# Substitutions in a minibinder against an AB hydrolase-1 domain-containing protein

The target is an AB hydrolase-1 domain-containing protein from Pseudomonadota.

Target sequence: MYYASSDDLRLYARHYPAPDESYRSVICLAGLTRNSRDFHALATYLSTHPETPRNVYCLDYRGRGQSEFDPNWRNYMPNVELDDVLDFLTIQGLHQVGIVGTSRGGIVTMLMAAARPTVMGPVVLNDIGPVIETRGLARIMNYVRRMPTPKTWADAMQIMRDINERGFPGNTDAQWDQMARSVFEERKGRLVLSYDRKLAKAMSTTDLSRPFPPLWPEFIALSKMPTFVIRGEYSDILSADTLNEMVERHPNLRSMTIPEQGHAPTLAERDQIEAIASFFAVND

Starting minibinder: DEDDEIIERIDRVLDFLFDNGEDEYENLDEILTRLRNKLLRVDSEEGKRALRAIAREIFGGSSPEEVVERMRRRRIDAERVLRFLRRVR

Backbone model:
Amino acid sequence: MYYASSDDLRLYARHYPAPDESYRSVICLAGLTRNSRDFHALATYLSTHPETPRNVYCLDYRGRGQSEFDPNWRNYMPNVELDDVLDFLTIQGLHQVGIVGTSRGGIVTMLMAAARPTVMGPVVLNDIGPVIETRGLARIMNYVRRMPTPKTWADAMQIMRDINERGFPGNTDAQWDQMARSVFEERKGRLVLSYDRKLAKAMSTTDLSRPFPPLWPEFIALSKMPTFVIRGEYSDILSADTLNEMVERHPNLRSMTIPEQGHAPTLAERDQIEAIASFFAVND
Amino acid sequence: DEDDEIIERIDRVLDFLFDNGEDEYENLDEILTRLRNKLLRVDSEEGKRALRAIAREIFGGSSPEEVVERMRRRRIDAERVLRFLRRVR
């Protein structure tokens, strides 16, 4: 389904319908270079759940997936992406919506809590918190700038391995293939990026000589919502120390650490999916 | 097919602008991104013909370097093209 941004971009959201509207709707918000396809397994399970089937909407930000690219790359920033998400919620008439935010999507979620807490329900933060480790941010900025365009799907899988093998040493070929298909797409027999390369320009405005400014006020705004934080054991973005401080500062926070995975857990494995579904069901 | 070839050419020039820095070619980057979006969105034959005519005006040369040079020399009226692209439906 498509909706228009306030500045007339055509934006895409993937809808996974439930049988009715008995249970809270959920939105899924992707990482920086990622898109709605990352959430297919989770959204399929949540929308077809045997006891609590819920509508799920997986959004493509401007410059990603099936959404239009922004003529002005300076708009590739979390505040603008938040405004687009809020426009989507208004158009769909969604209230008290459950949110799953991976990485960048979790940043947008924390900003939403500070700006429009009344539209939010229970929140899942996937491998992101108010303190973003510089090492992980530098790694992301480097590969976003230098992402090659593969000629074959085998080459695309190898690119995913080269970037992610240290964080995901246990990935199967099927898992590498799935990751590649979220980042690249086939158009008329050619492989292309699923995101605007100019995202690298937006990222280049970040000063890596200093720690990324903490989002503690925005995270504390989530104190009004049940919150579930998922952390990859090998995460170079969300430290264990930051997660411990999040637990101390938030009155209603659960956490789950995924063994032998880095930034970010795919939310495609059975235990991850079931934990998220249970979290939403308990907080209906 | 013709629209797919135009989009591929757009992407090559956008890649060239990216590799060489945006500040040198700001208007061309915006024009090409807007043209790309419109080529993917517009379904009317009249609109598609108009978009293809603008593409031919921009891509008079065959290489990304030639397209950039035409813009630098102001052989393309950027304000007219941007105004037109906003109106194509």

All structures here are predicted, and every effect on binding is computed from them rather than measured.

## The loop between helices 1 and 2, and its flanks

Round 1 tests E22V, and our model suggests that it enhances recognition of the target. Neither glutamate nor valine at this binder loop position holds a steady target contact, so the contacts leave the gain unexplained. The variant becomes the template, the best design so far, on which the next substitutions are made.

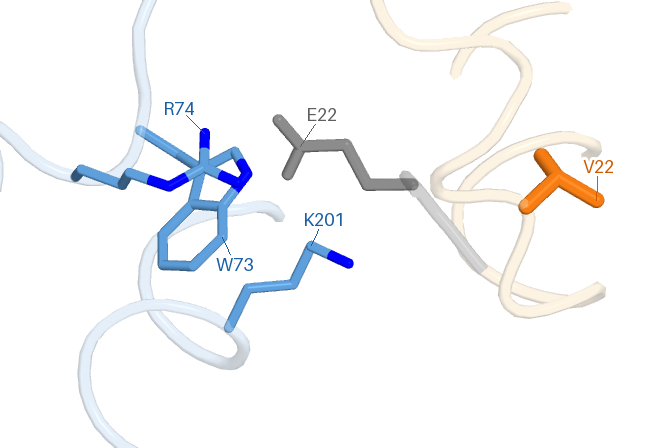
E22V near target W73, R74 and K201, with the old side chain in gray, the new one in orange and target residues in blue. In every panel, a dashed line is a polar contact in that particular model; the discussion ignores those that don't recur across predictions.

Round 2 makes E30D in helix 2, and in silico affinity declines relative to the template. Either acid only grazes target P71, so the contacts offer no clear cause. Aspartate is less favorable in helices than glutamate, which may contribute. E30 stays.

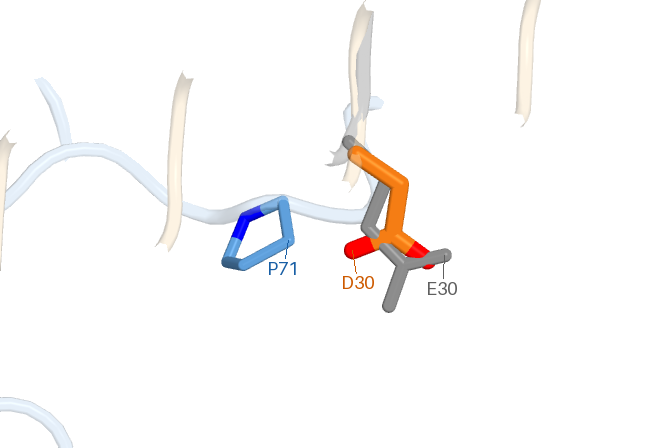
E30D beside target P71.

Carrying L14Q, the round 3 design is probably a stronger binder than the template. Leucine at this helix 1 position has no steady partner, whereas glutamine brushes target K198. A polar amide may suit the lysine's surroundings better, though the contact is faint. Q14 joins the template.

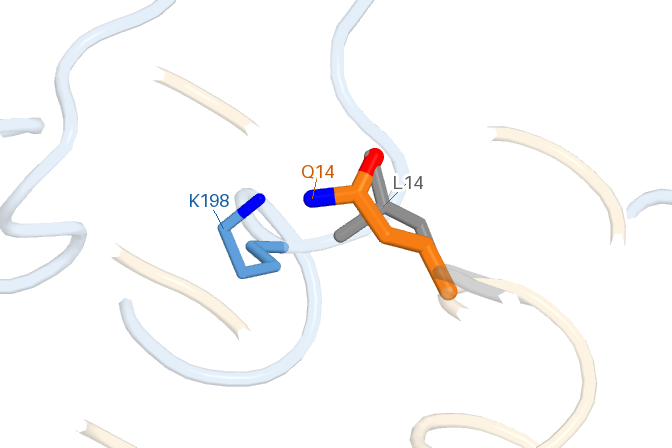
L14Q beside target K198.

In round 4, incorporating N20R is predicted to leave affinity about the same. Neither side chain at this helix 1 position engages the target steadily, and the template keeps N20.

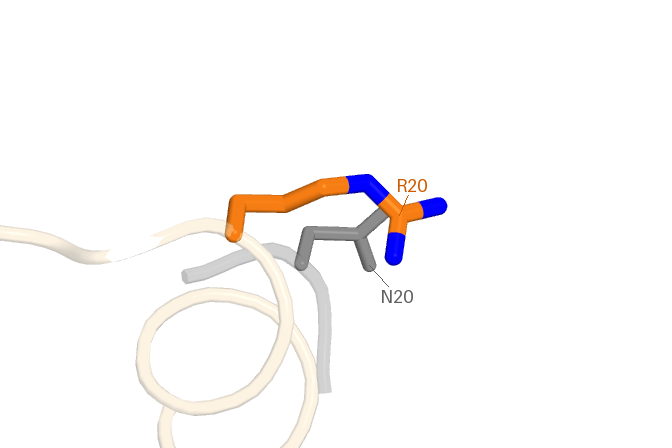
N20R, with no target residue close enough to draw.

Round 5 combines D23E+E30D, which our model suggests hinders recognition. The binder's loop residue D23 forms a salt bridge with target K201, but the longer glutamate scarcely reaches that lysine. Position 30 still skims target P71. Since E30D is unfavorable alone, the lost bridge cannot be assigned the blame. Neither substitution is kept.

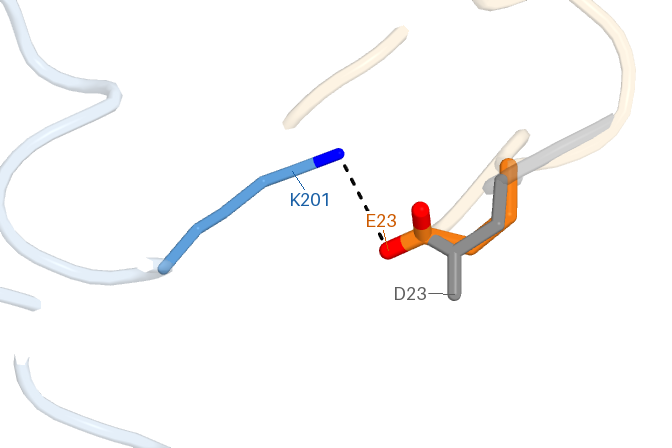
D23E beside target K201.

Round 6 tries D4Q+D23Q, and computed affinity falls below the template's. In helix 1, Q4 rests against target K188 as D4 does, while Q23 gives up the salt bridge to target K201. Removing acids that face lysines plausibly weakens attraction, but the substitutions are not tested separately. The template is unchanged.

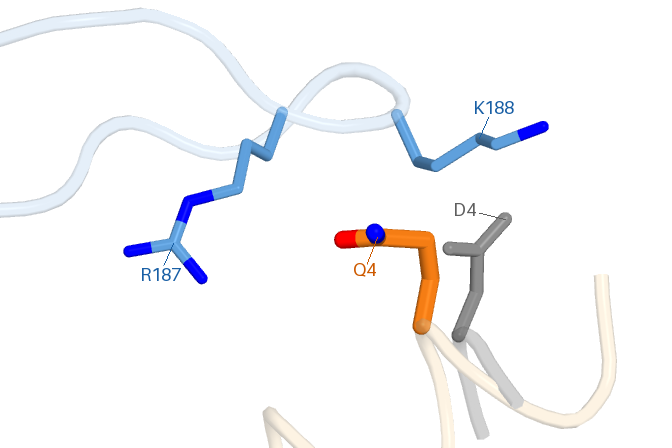
D4Q near target R187 and K188.

## Helix 2 against the target's strand and loop

With R41L, the round 7 design is probably a far weaker binder than the template. The binder's R41, in helix 2, hydrogen-bonds to the backbone of target D8, lies against target R10 and forms a salt bridge with target E68. Leucine retains only the packing on R10, suggesting that the polar interactions matter most. R41 stays.

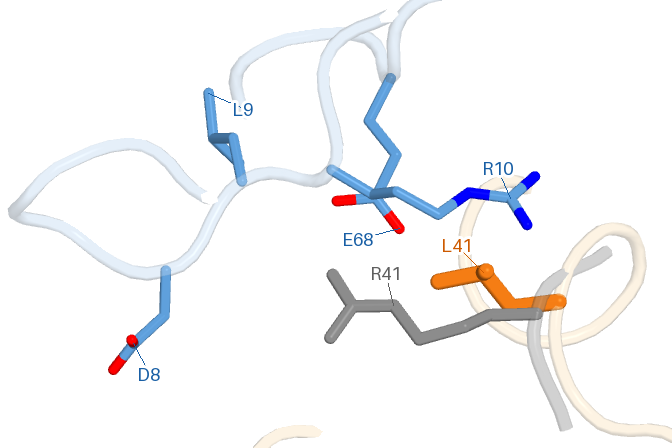
R41L among target D8, L9, R10 and E68.

Round 8 puts in R41Y, which is expected to reduce affinity sharply. Tyrosine packs against target Y2, R10 and E68 and hydrogen-bonds to the backbone of target Q66. These contacts apparently cannot replace arginine's charge pairing and its bond to target D8, and the template again keeps R41.

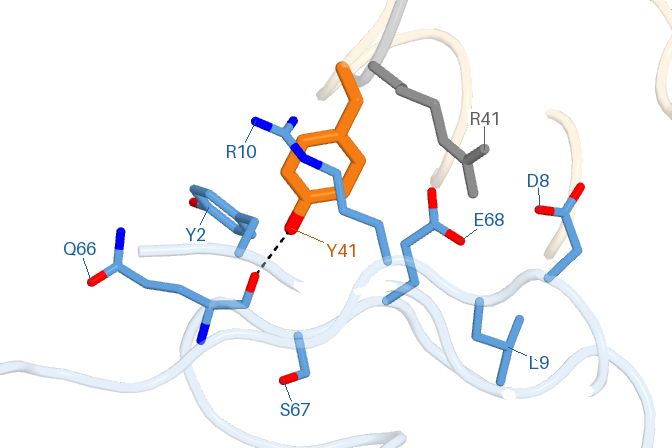
R41Y near target Y2, D8, R10, Q66 and E68.

For T33A in round 9, our model suggests greatly impaired recognition. The binder's T33, in helix 2, nestles against target F69 and P71, while alanine touches only the proline. Threonine's branched side chain likely fills space beside the aromatic ring that a methyl group cannot. T33 is retained.

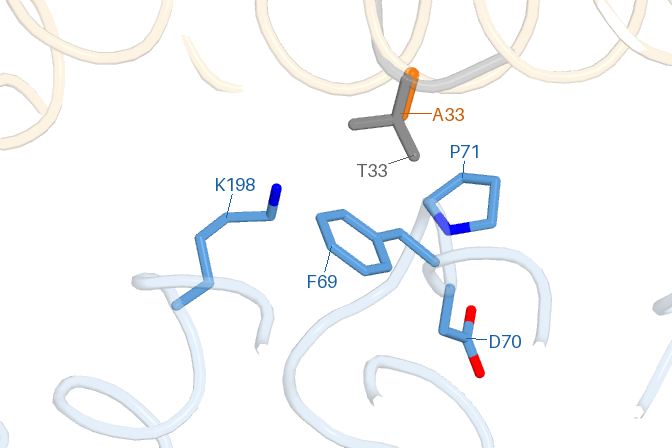
T33A near target F69, D70, P71 and K198.

## Charged and aromatic contacts along helices 1 and 2

Round 10 pairs D11K+E30L, and in silico affinity drops far below the template's. The variant cannot be placed reliably on the target, so its contacts are unknown. In the template, D11 of helix 1 forms a salt bridge with target R190, and E30 grazes target P71. A lysine facing arginine could be repulsive, but E30L may also contribute. Both are discarded.

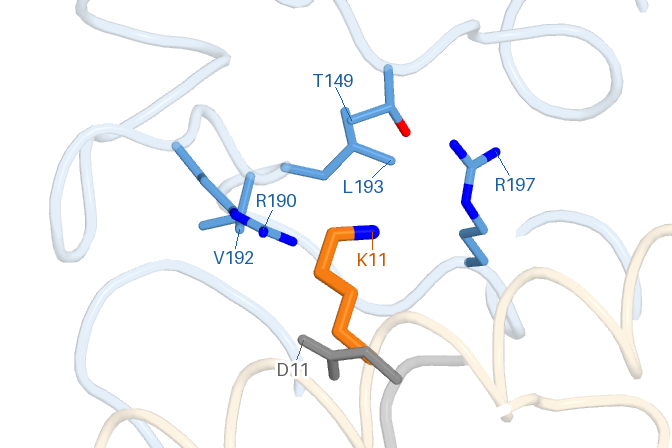
D11K near target T149, R190, V192 and R197.

Carrying R34L+R36A, the round 11 design probably binds much more weakly, and no dependable binding arrangement emerges. In the template's helix 2, R34 leans on target P71 and R36 on target F69. Although R36 sits near the like charge of target R187, the packing of these long side chains may outweigh that repulsion. Their separate roles are unresolved, and both arginines stay.

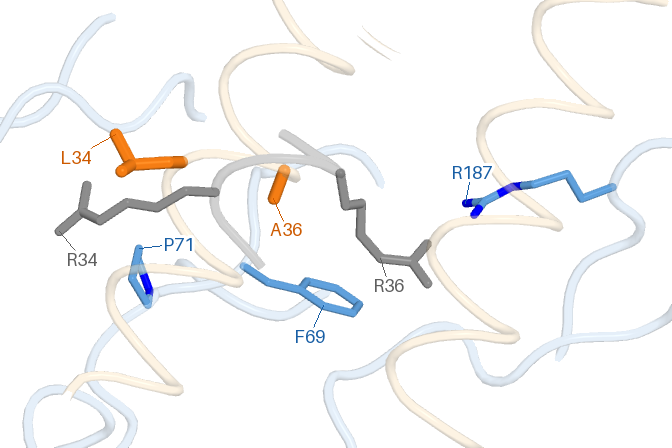
R34L+R36A near target F69, P71 and R187, with the variant laid onto the earlier design's pose.

In round 12, incorporating D29N is predicted to reduce affinity. The binder's D29, in helix 2, both packs against target K198 and forms a salt bridge with it. Asparagine preserves the packing but loses the bridge. Because the side chains are so similar in shape, this points to the value of the negative charge. D29 remains.

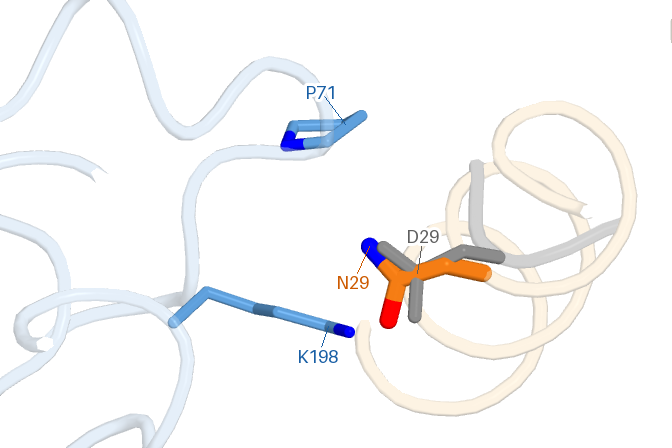
D29N near target P71 and K198.

Round 13 introduces E8D+F18Y in helix 1, and our model suggests poorer recognition. The binder's new D8 keeps its packing on target R190 and adds a salt bridge to it. Y18 packs on target R197 and A200, as F18 does, and adds a hydrogen bond to the backbone of target R145. The binder's D11 also gains a bridge to target R187. These additions do not explain the decline, a reminder that extra polar contacts need not help. The pair is dropped.

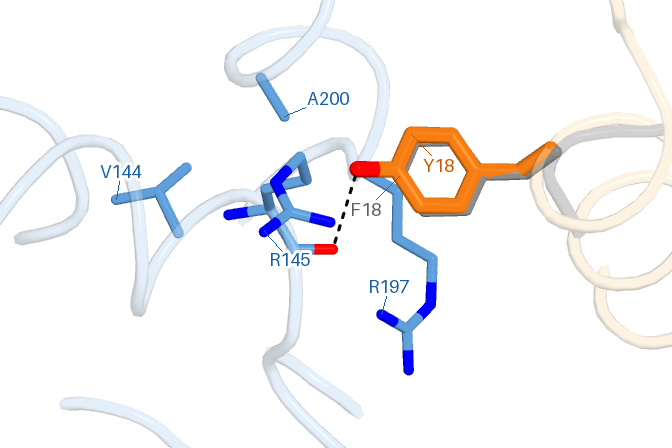
F18Y near target V144, R145, R197 and A200.

In round 14, the F18M+E26V variant's computed affinity is on par with the template's. Methionine shifts the packing from target R197 and A200 to target K198 and K201. In helix 2, V26 loses the salt bridge that E26 makes with target R74, and the binder's D29 stops packing on K198. The effects may offset each other or may each be small. The template stays as it is.

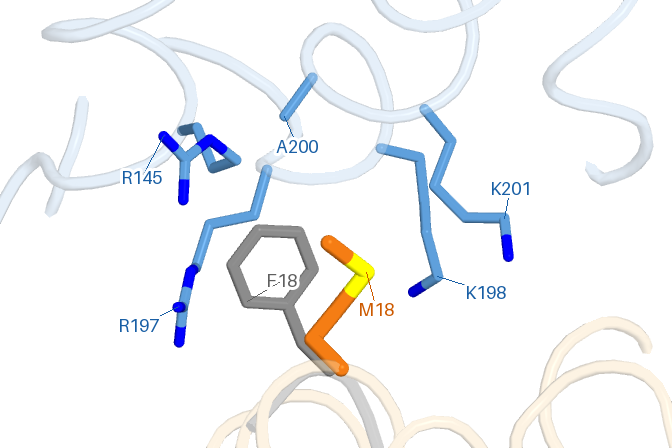
F18M near target R145, R197, K198, A200 and K201.

## Positions facing the target's strands and nearby loop

With R41D, the round 15 design is probably a far weaker binder than the template. Aspartate packs against target R10 and forms a salt bridge with it, but loses the bond to target D8 and brings a like charge close to target E68. As with leucine and tyrosine, the likely cost is losing arginine's combination of reach, positive charge and hydrogen bonding. R41 is kept.

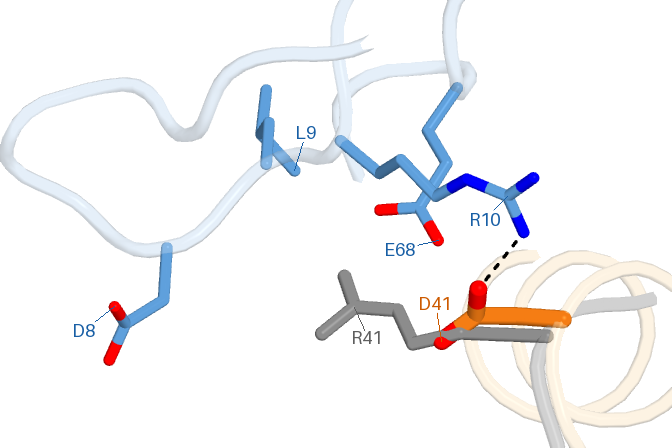
R41D among target D8, L9, R10 and E68.

Round 16 incorporates I7L+S62G, which is predicted to boost affinity. In helix 1, I7 only skims target R187 and R190, whereas leucine settles against R187, perhaps fitting the arginine's hydrocarbon stem better. Binder loop position 62 has no steady target contact before or after. The gain belongs to the pair, and both enter the template.

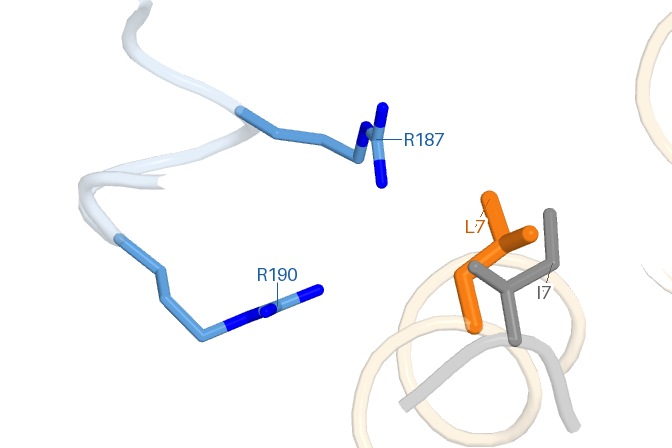
I7L beside target R187 and R190.

Round 17 tests E30L+N37Q in helix 2, and our model suggests severely hindered recognition, with no trustworthy placement on the target. In the template, N37 packs on target E68 and hydrogen-bonds to the backbone of target F69, a geometry that the longer glutamine might disrupt. However, E30L replaces the glutamate skimming target P71 and also appears in round 10, so it could underlie both results. Neither substitution is adopted.

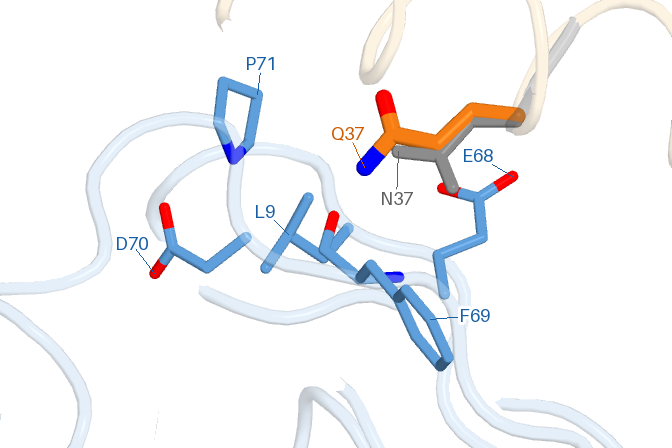
N37Q near target L9, E68, F69, D70 and P71, with the variant laid onto the earlier design's pose.

## The whole interface

The best design is the round 16 template, carrying I7L+L14Q+E22V+S62G. Its interface is modelled with confidence, and it is predicted to bind far better than the starting design.

Final minibinder: DEDDEILERIDRVQDFLFDNGVDEYENLDEILTRLRNKLLRVDSEEGKRALRAIAREIFGGGSPEEVVERMRRRRIDAERVLRFLRRVR

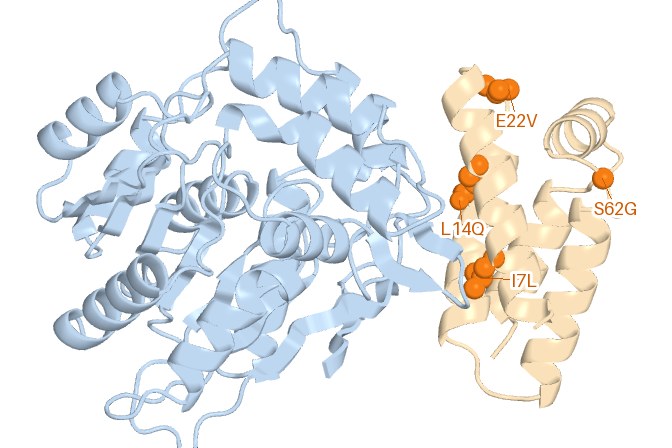
The final complex, with the target in pale blue, the binder in pale orange and side chains that differ from the start as orange spheres.

## What this target wants from a binder

The predictions favor acidic binder residues facing the target's lysines and arginines. D29 against target K198 has the most direct support. In the final model, binder D1 also pairs with target K188, E8 and D11 with R190, D15 with R197, D23 with K201, and E26 with R74, though their individual contributions are not established.

On helix 2, the predictions strongly favor arginine at position 41, linking target D8 and E68, and threonine at 33, packed against target F69 and P71. They also support keeping binder R34, R36 and N37 along that target loop, although these are changed only in pairs. On helix 1, they favor glutamine at 14 and leucine at 7, the latter tested only with G62. Binder F18 packs on target R197 and A200, with methionine tolerated alongside E26V. Valine is preferred at loop position 22 for reasons the contacts do not reveal.

The predictions argue against replacing R41 with leucine, tyrosine or aspartate, trimming T33 to alanine, neutralizing D29 or shortening E30, and they warrant caution with E30L. New contacts alone are a poor guide: the favored designs keep the existing charge pairs and packing while adjusting the positions around them.